Designing a two-helix minibinder against a LOB domain-containing protein

An arginine on the target's surface sits within reach of both helices of the binder. One helix offers it an acid, while the other places a second arginine beside it. What should a binder put around such a residue, and what should it put on the greasy surface nearby? The target is a LOB domain-containing protein from the liverwort Marchantia polymorpha, a member of a plant-specific family of transcription regulators. Structures and binding outcomes alike are computed here, not measured, so whether any of these designs really binds is unknown.

Target sequence: MNRLEPNQVMGSNHDDVRAEKNIETFALGRCARCKYFDKMCDEFCVFAQIFPEAKRQSFLLVNDVYGEEQVENILHDVEPRLRETAAATLVLEAEARKKDPVHGITGIIEELNRQIDTLKKDLTKAQYTLLFGKPNAAL

Starting binder, 65 residues: DIKEILEELAEKLAILYKIAYNEYTRGKKKGELDEEEEKIYLKRLNTYKTFYDKAKELKEEIEKN

In silico complex, binder last:
Amino acid sequence: MNRLEPNQVMGSNHDDVRAEKNIETFALGRCARCKYFDKMCDEFCVFAQIFPEAKRQSFLLVNDVYGEEQVENILHDVEPRLRETAAATLVLEAEARKKDPVHGITGIIEELNRQIDTLKKDLTKAQYTLLFGKPNAAL
Amino acid sequence: DIKEILEELAEKLAILYKIAYNEYTRGKKKGELDEEEEKIYLKRLNTYKTFYDKAKELKEEIEKN
Repeated sequence: MNRLEPNQVMGSNHDDVRAEKNIETFALGRCARCKYFDKMCDEFCVFAQIFPEAKRQSFLLVNDVYGEEQVENILHDVEPRLRETAAATLVLEAEARKKDPVHGITGIIEELNRQIDTLKKDLTKAQYTLLFGKPNAAL
Repeated sequence: DIKEILEELAEKLAILYKIAYNEYTRGKKKGELDEEEEKIYLKRLNTYKTFYDKAKELKEEIEKN
């Protein structure tokens, strides 16, 4: 509820805000979260840009695995620039948990860890070459 | 660019950690975690934190050069 914006029901300031919000939401479409729970997006709805109606299946998946409240808290807790990344990460983890509740996404993480270990090895080799010329090739 | 790849990886691992942390703490507060579930969550937390630290360490190493 906003002091400067009318609320959602006709006949009062609150009613006017709801009516205006409904028109804007109708023109843009409700996000997947609000449509699922049969409510209107407010101006602070983090789901509006992250889980639009076109991503309904992705929302249903993360709602089933984590619950809407936890998803909302996570999305609010990240920087706005990271919210799309967070949503995509939530969907990937939820998909992995549906397939393997015990391991989830750890297989992908282990592969990334191997890539990190390779990069660290290459960095150490490059640092040695920079400090001492060829990596003891003359030996 | 390798530094950008490592930063993106660290961001994803931090998100996974926050998800697992929130789930673990909520389950503990509600008393809904049995011993096996707690092991699963603690393993997830440790895995994500370890890989996050590795990614940040490697990025710092590259930045020193």

The arginine is R97 of the target. In the starting model, binder E23 on helix 1 forms a salt bridge with it, and binder R44 on helix 2 lies close by with the same charge. Elsewhere, helix 1 sets I15, L16 and I19 against target residues such as T85, T89 and L90, while helix 2 sets Y48 and F51 against I109. Each design below edits the parent, meaning the best design so far, and the starting binder is the first parent.

1. What happens if the acid at position 23 of helix 1 becomes its neutral amide, E23->Q?
Prediction: the design ranks lower, and the parent stays. In the parent, E23 rests against target Y66 and pairs with target R97. The model gives Q23 no reliable placement, so its new contacts cannot be read. A likely reason is charge: glutamine is nearly the same size as glutamate but cannot form a salt bridge with R97.

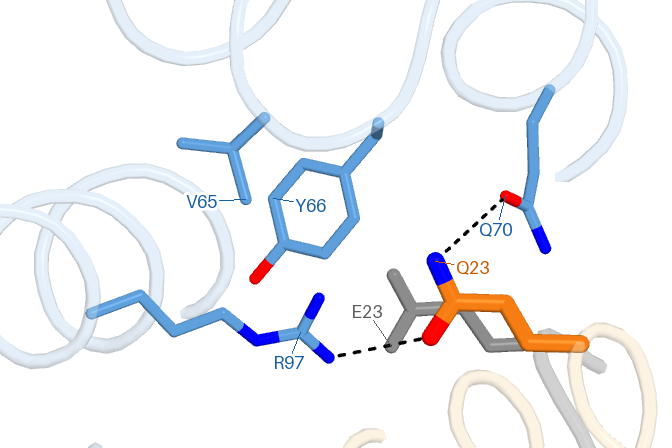
Binder edit E23->Q, with the old side chain gray, the new one orange, and target residues V65, Y66, Q70 and R97 blue. The close-ups each come from a single predicted structure, whose polar contacts are dashed; some don't hold up in repeat predictions, and the text doesn't count them.

2. And if the charge at the same position is reversed, E23->K?
Prediction: a loss again, so the parent is unchanged. The same E23 contacts with target Y66 and R97 are at stake, and K23 has no dependable position in the model. The inference from the previous design extends to this one: lysine brings a positive charge towards a positive arginine, where the parent has an attraction.

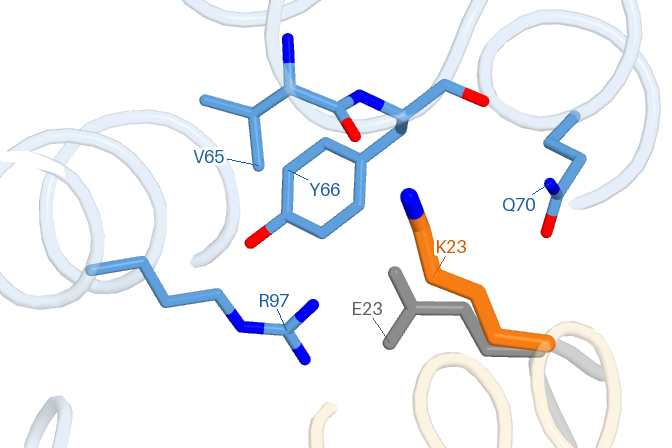
Binder edit E23->K, laid onto the parent's pose, near target V65, Y66, Q70 and R97.

3. Can a small residue on helix 2 be swapped for a large aromatic one, A55->F?
Prediction: the edit is tolerated, ranking level with the parent, which is kept. A55 only grazes target I116, and F55 finds no lasting contact with the target at all. The extra aromatic surface probably counts for little because it has no stable partner.

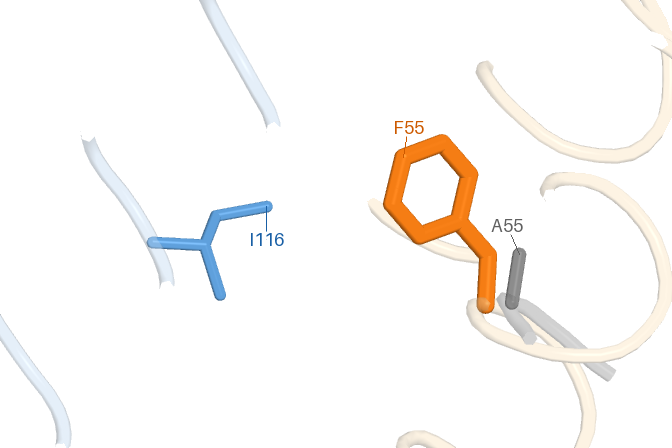
Binder edit A55->F, beside target I116.

4. What if the arginine on helix 2 that sits near R97 becomes a short, greasy residue, R44->V?
Prediction: the design ranks lower, and the parent stands. R44 carries the same charge as nearby target R97, yet its side chain also hydrogen-bonds to the backbone of target P101. V44 cannot be placed reliably. Valine has no side-chain group able to make that hydrogen bond, which may outweigh any relief from removing the like charge.

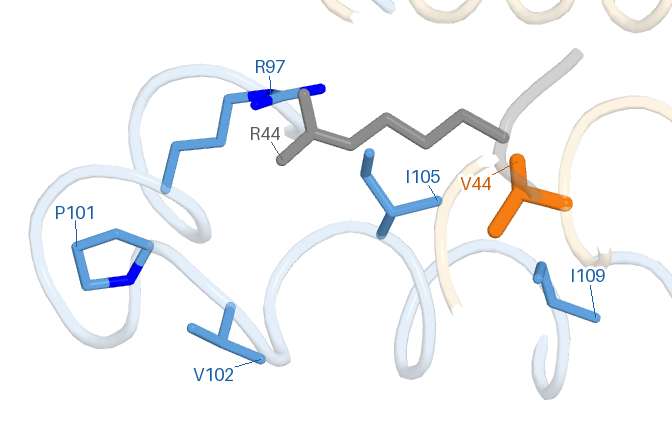
Binder edit R44->V, near target R97, P101, V102, I105 and I109.

5. Does it matter if an acid far along helix 2 is shortened by one carbon, E57->D?
Prediction: hardly any change, so the parent carries on. Neither E57 nor D57 holds a steady contact with the target. Binder F51 does pick up target L112 and I116 in this model, but the ranking does not follow. With the charge kept and no direct contact to lose, a neutral result is unsurprising.

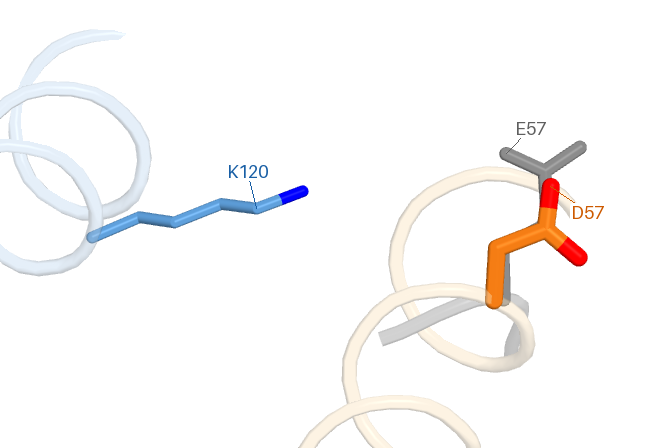
Binder edit E57->D, near target K120.

6. Position 44 again: what if one positive side chain replaces another, R44->K?
Prediction: a large gain, and this design becomes the new parent. K44 still lies near target R97 with a like charge, but its side chain now hydrogen-bonds to the backbone of V102 instead of P101, and it also rests against H103. Nearby, binder K18 gains I74, F51 gains L112, and Y48 trades its packing on I105 for a hydrogen bond to T106. The smaller head group of lysine may suit this loop better, though the contacts alone cannot prove it.

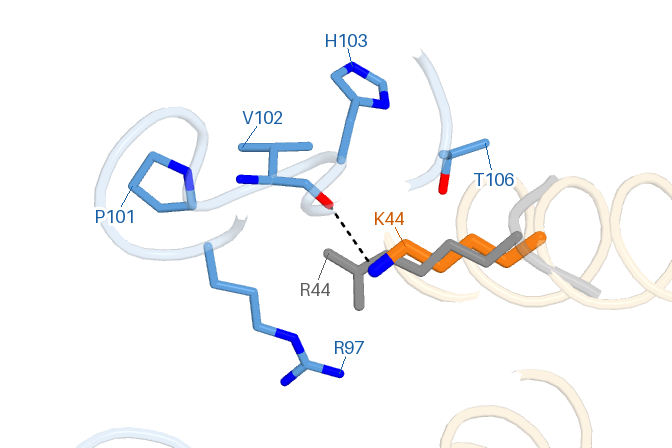
Binder edit R44->K, near target R97, P101, V102, H103 and T106.

7. Can a greasy residue in the middle of helix 1 turn polar, I19->Q?
Prediction: the edit is strongly damaging, and the parent with K44 remains. I19 lies against target Y66, I74 and L90, while Q19 has no trustworthy placement. The probable reason is polarity: an amide is a poor substitute for a branched hydrocarbon against a largely greasy patch.

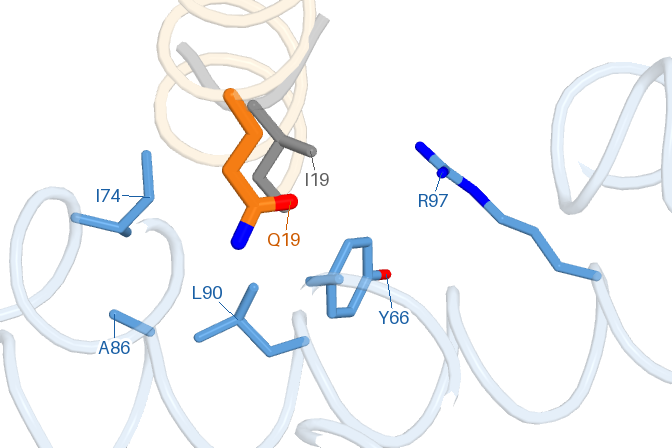
Binder edit I19->Q, laid onto the parent's pose, near target Y66, I74, A86, L90 and R97.

8. What if a charged residue on helix 2 with polar partners becomes greasy, K54->L?
Prediction: the design ranks higher and becomes the parent. That is curious, because K54 hydrogen-bonds to target N113 and forms a salt bridge with D117, whereas L54 keeps no steady contact. Binder L13 and L16 also lose I109, and Y48 loses its hydrogen bond to T106. The listed contacts do not explain this gain, and it is best left unexplained.

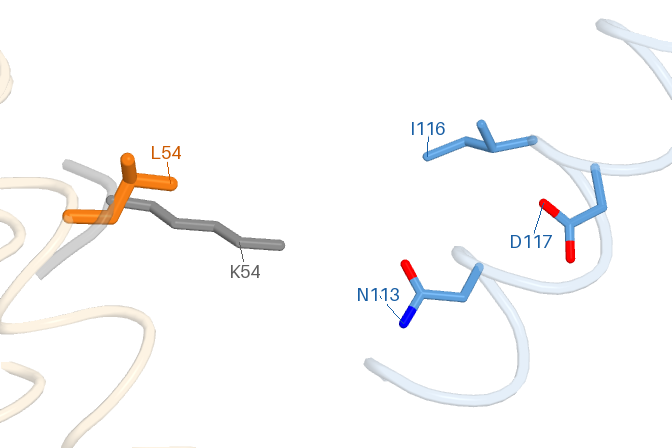
Binder edit K54->L, near target N113, I116 and D117.

9. Now two edits on helix 1 together: K12->R, which keeps the charge, and L16->Y, which adds an aromatic ring. How does the pair fare?
Prediction: a loss, so the parent holds. R12 exchanges packing on target T85 for a hydrogen bond to T89. Y16 touches the same residues as L16 did, namely T89, E93 and I105. Other binder residues even gain contacts: I15 with T85, K18 with V78, and Y48 with I105. The contact list therefore does not account for the drop, and the two edits cannot be judged separately.

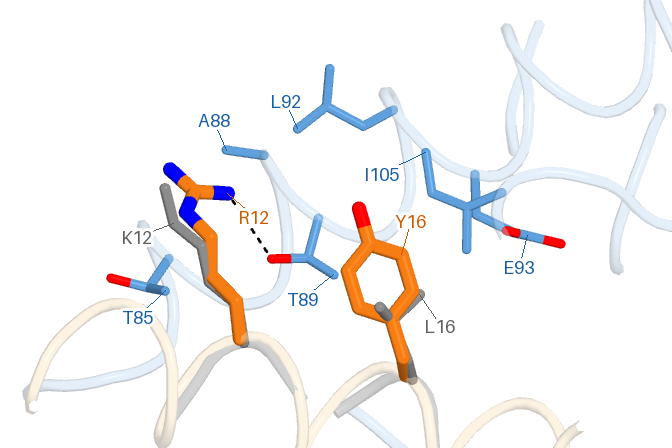
Binder edits K12->R and L16->Y, near target T85, A88, T89, L92, E93 and I105.

10. Another pair, one edit on each helix: L16->R puts a charge in place of a greasy side chain, and K44->A trims a long one to a stub. What follows?
Prediction: the pair is severely damaging, and the parent is retained. L16 packs against target T89, E93 and I105; K44 hydrogen-bonds to the backbone of V102 and touches H103 and T106. Neither new residue has a reliable placement. Losing greasy surface at one site and polar reach at the other could both hurt, but the design does not show how the damage divides.

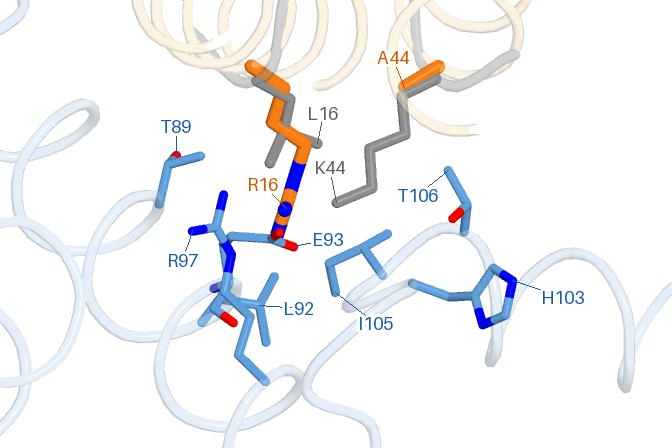
Binder edits L16->R and K44->A, laid onto the parent's pose, near target T89, L92, E93, R97, H103, I105 and T106.

11. Can an acid on helix 1 be one carbon shorter, E11->D?
Prediction: tolerated, with a ranking about equal to the parent's, which stays. E11 forms a salt bridge with target R81 and packs on L82. D11 keeps L82 but loses the salt bridge, perhaps because its side chain is shorter. Meanwhile binder I15 gains T85 and I19 loses Y66. This ion pair does not appear to be decisive in the ranking.

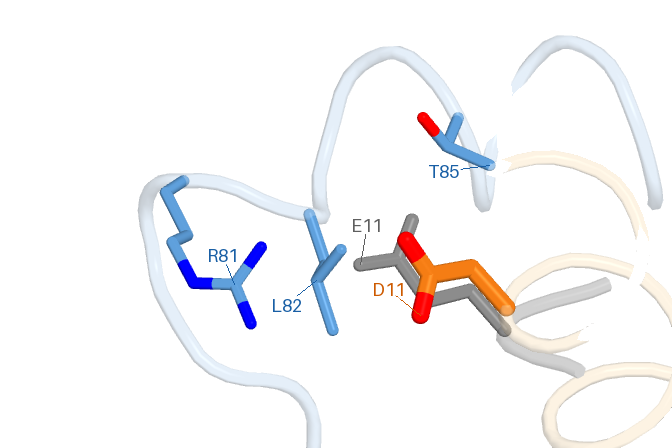
Binder edit E11->D, near target R81, L82 and T85.

12. Two more edits on helix 1: K12->I swaps a charge for a greasy side chain, and N22->H swaps an amide for an aromatic ring. What does the combination do?
Prediction: a large gain, and the pair is carried forward into a new parent. I12 merely brushes target T85 and T89, where K12 packed on T85. H22 is busier: N22 only skimmed Q70 and I74, while H22 packs on N73, I74 and D77 and hydrogen-bonds to D77. Around them, binder I15 gains T85, I19 gains T89, and K18 hydrogen-bonds to the backbone of D77 but gives up I74; L16 gives up E93. Histidine's larger, still polar ring plausibly helps, but no design tests it alone, so the credit belongs to the pair.

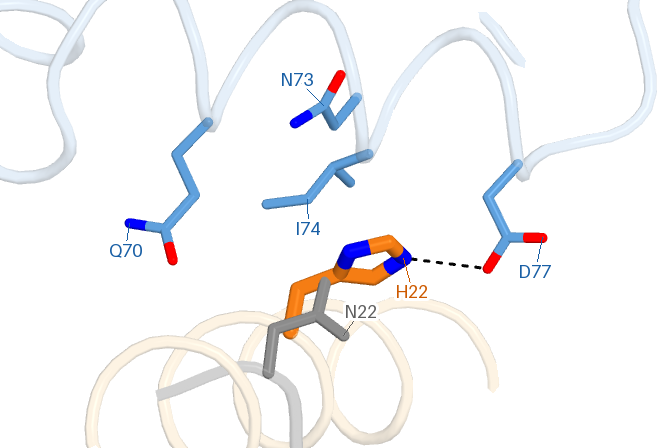
Binder edit N22->H, near target Q70, N73, I74 and D77.

13. What if an aromatic residue on helix 2 becomes a small polar one, F51->N?
Prediction: a large loss, so the parent is unchanged. F51 packs on target I109, whereas N51 only skims I109 and N113. Binder Y48 swaps its packing on T106 for a hydrogen bond to it, and I19 loses T89. The simplest inference is that asparagine offers too little greasy surface to cover an isoleucine.

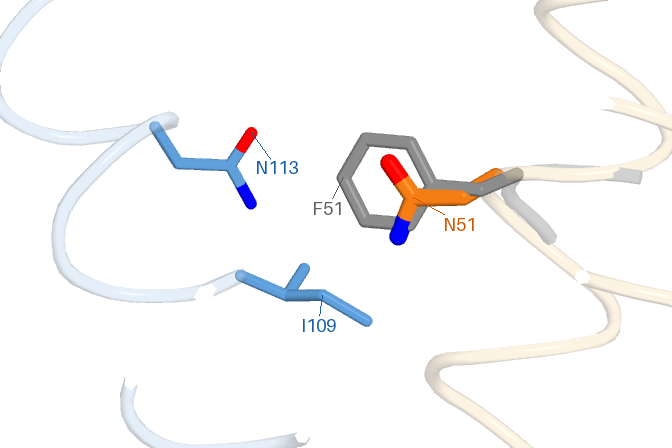
Binder edit F51->N, near target I109 and N113.

14. Can a positive charge on helix 1 be flipped to a negative one, R26->D?
Prediction: the swap is tolerated, leaving the ranking about where it was and the parent in place. R26 has only glancing contact with target Y66 and Q70, and D26 keeps only a glancing touch on Q70. With so little contact on either side of the edit, even a charge reversal seems to have little to disturb.

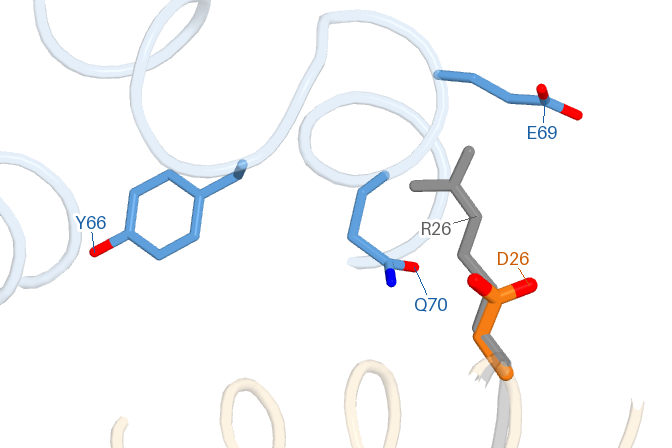
Binder edit R26->D, near target Y66, E69 and Q70.

15. Two edits on helix 2: Y48->H replaces one ring with a smaller, more polar one, and K64->A removes a charge near the end of the chain. Does the design hold up?
Prediction: it ranks far lower, and the parent survives. Y48 packs on target T106 and I109. H48 keeps T106, adding a hydrogen bond, but loses I109. K64 touches nothing steadily before or after. Binder I40 also loses V102, although T47 gains E110 and F51 gains L112 and N113. Lost cover over I109 is a reasonable suspect, but the edits came together and the blame cannot be fixed.

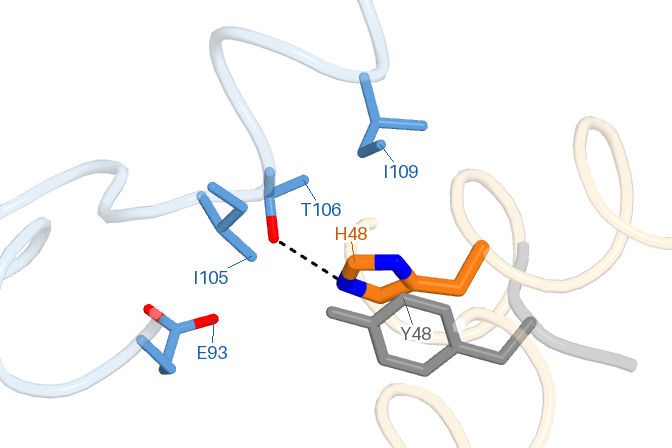
Binder edit Y48->H, near target E93, I105, T106 and I109.

16. Last, an edit on each helix: E8->Y turns an acid into an aromatic residue, and T47->V replaces a hydroxyl with a methyl group. What changes?
Prediction: essentially nothing in the ranking, so the parent is kept. Y8 brushes target T85, where E8 had no steady contact. V47 packs on T106 and I109 just as T47 did. Valine and threonine are close in size and shape, which fits the unchanged contacts, though small opposing effects from the two edits could also cancel.

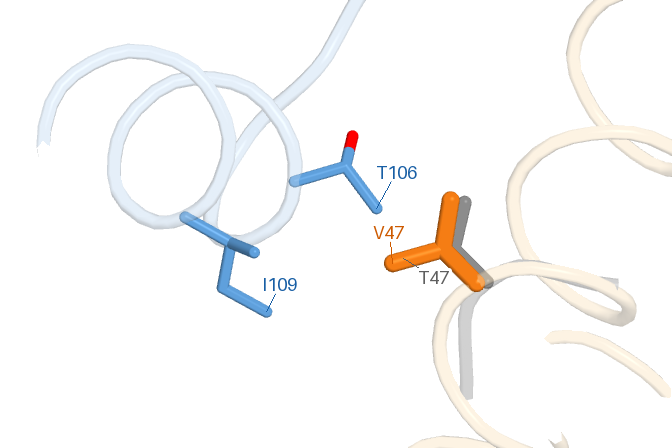
Binder edit T47->V, near target T106 and I109.

The overall best is therefore the parent left standing after design 12. It carries K12->I, R44->K, N22->H and K54->L, and is predicted to rank far above the starting binder.

Final binder: DIKEILEELAEILAILYKIAYHEYTRGKKKGELDEEEEKIYLKKLNTYKTFYDLAKELKEEIEKN

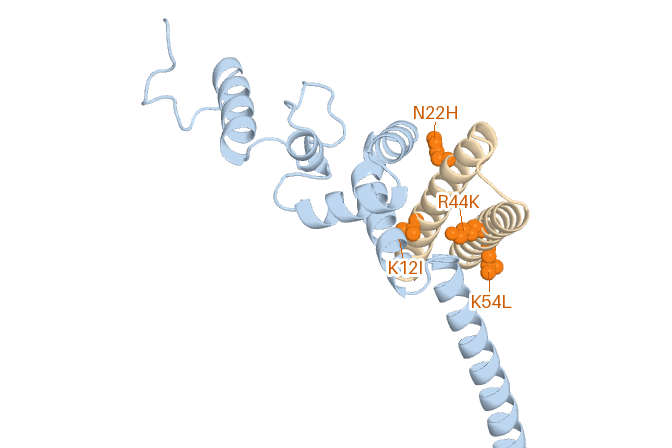
The whole final complex, with the target pale blue, the binder pale orange, and the side chains that differ from the start shown as orange spheres.

What, then, does this target want from a binder? Around target R97, the predictions favor an acid at binder position 23, since both the neutral and the positive replacement rank lower. At position 44 they favor lysine, whose side chain reaches the backbone of V102; arginine ranks well below it, valine lower still, and alanine appears only in a damaging pair.

Along helix 1, the predictions favor a greasy residue at position 19, facing I74, T89 and L90. Leucine at position 16 is the safest choice seen, though both alternatives were tried only alongside other edits. Histidine at position 22, facing N73, I74 and D77, is promising, but its share of the gain is not separated from that of isoleucine at position 12.

On helix 2, position 51 wants a large greasy or aromatic side chain over I109, and asparagine there is costly. Tyrosine at position 48 probably serves the same surface, with the doubt that its replacement was paired. Leucine at position 54 is favored over lysine for reasons the contacts do not reveal.

Positions 26, 55 and 57 look forgiving of the single edits tried, as does shortening the acid at position 11. What the predictions advise against is placing a polar side chain where I19 or F51 meets the target's greasy surface, or removing the negative charge that faces R97. They also caution against counting contacts alone: one design improves while losing several, and another slips while gaining some.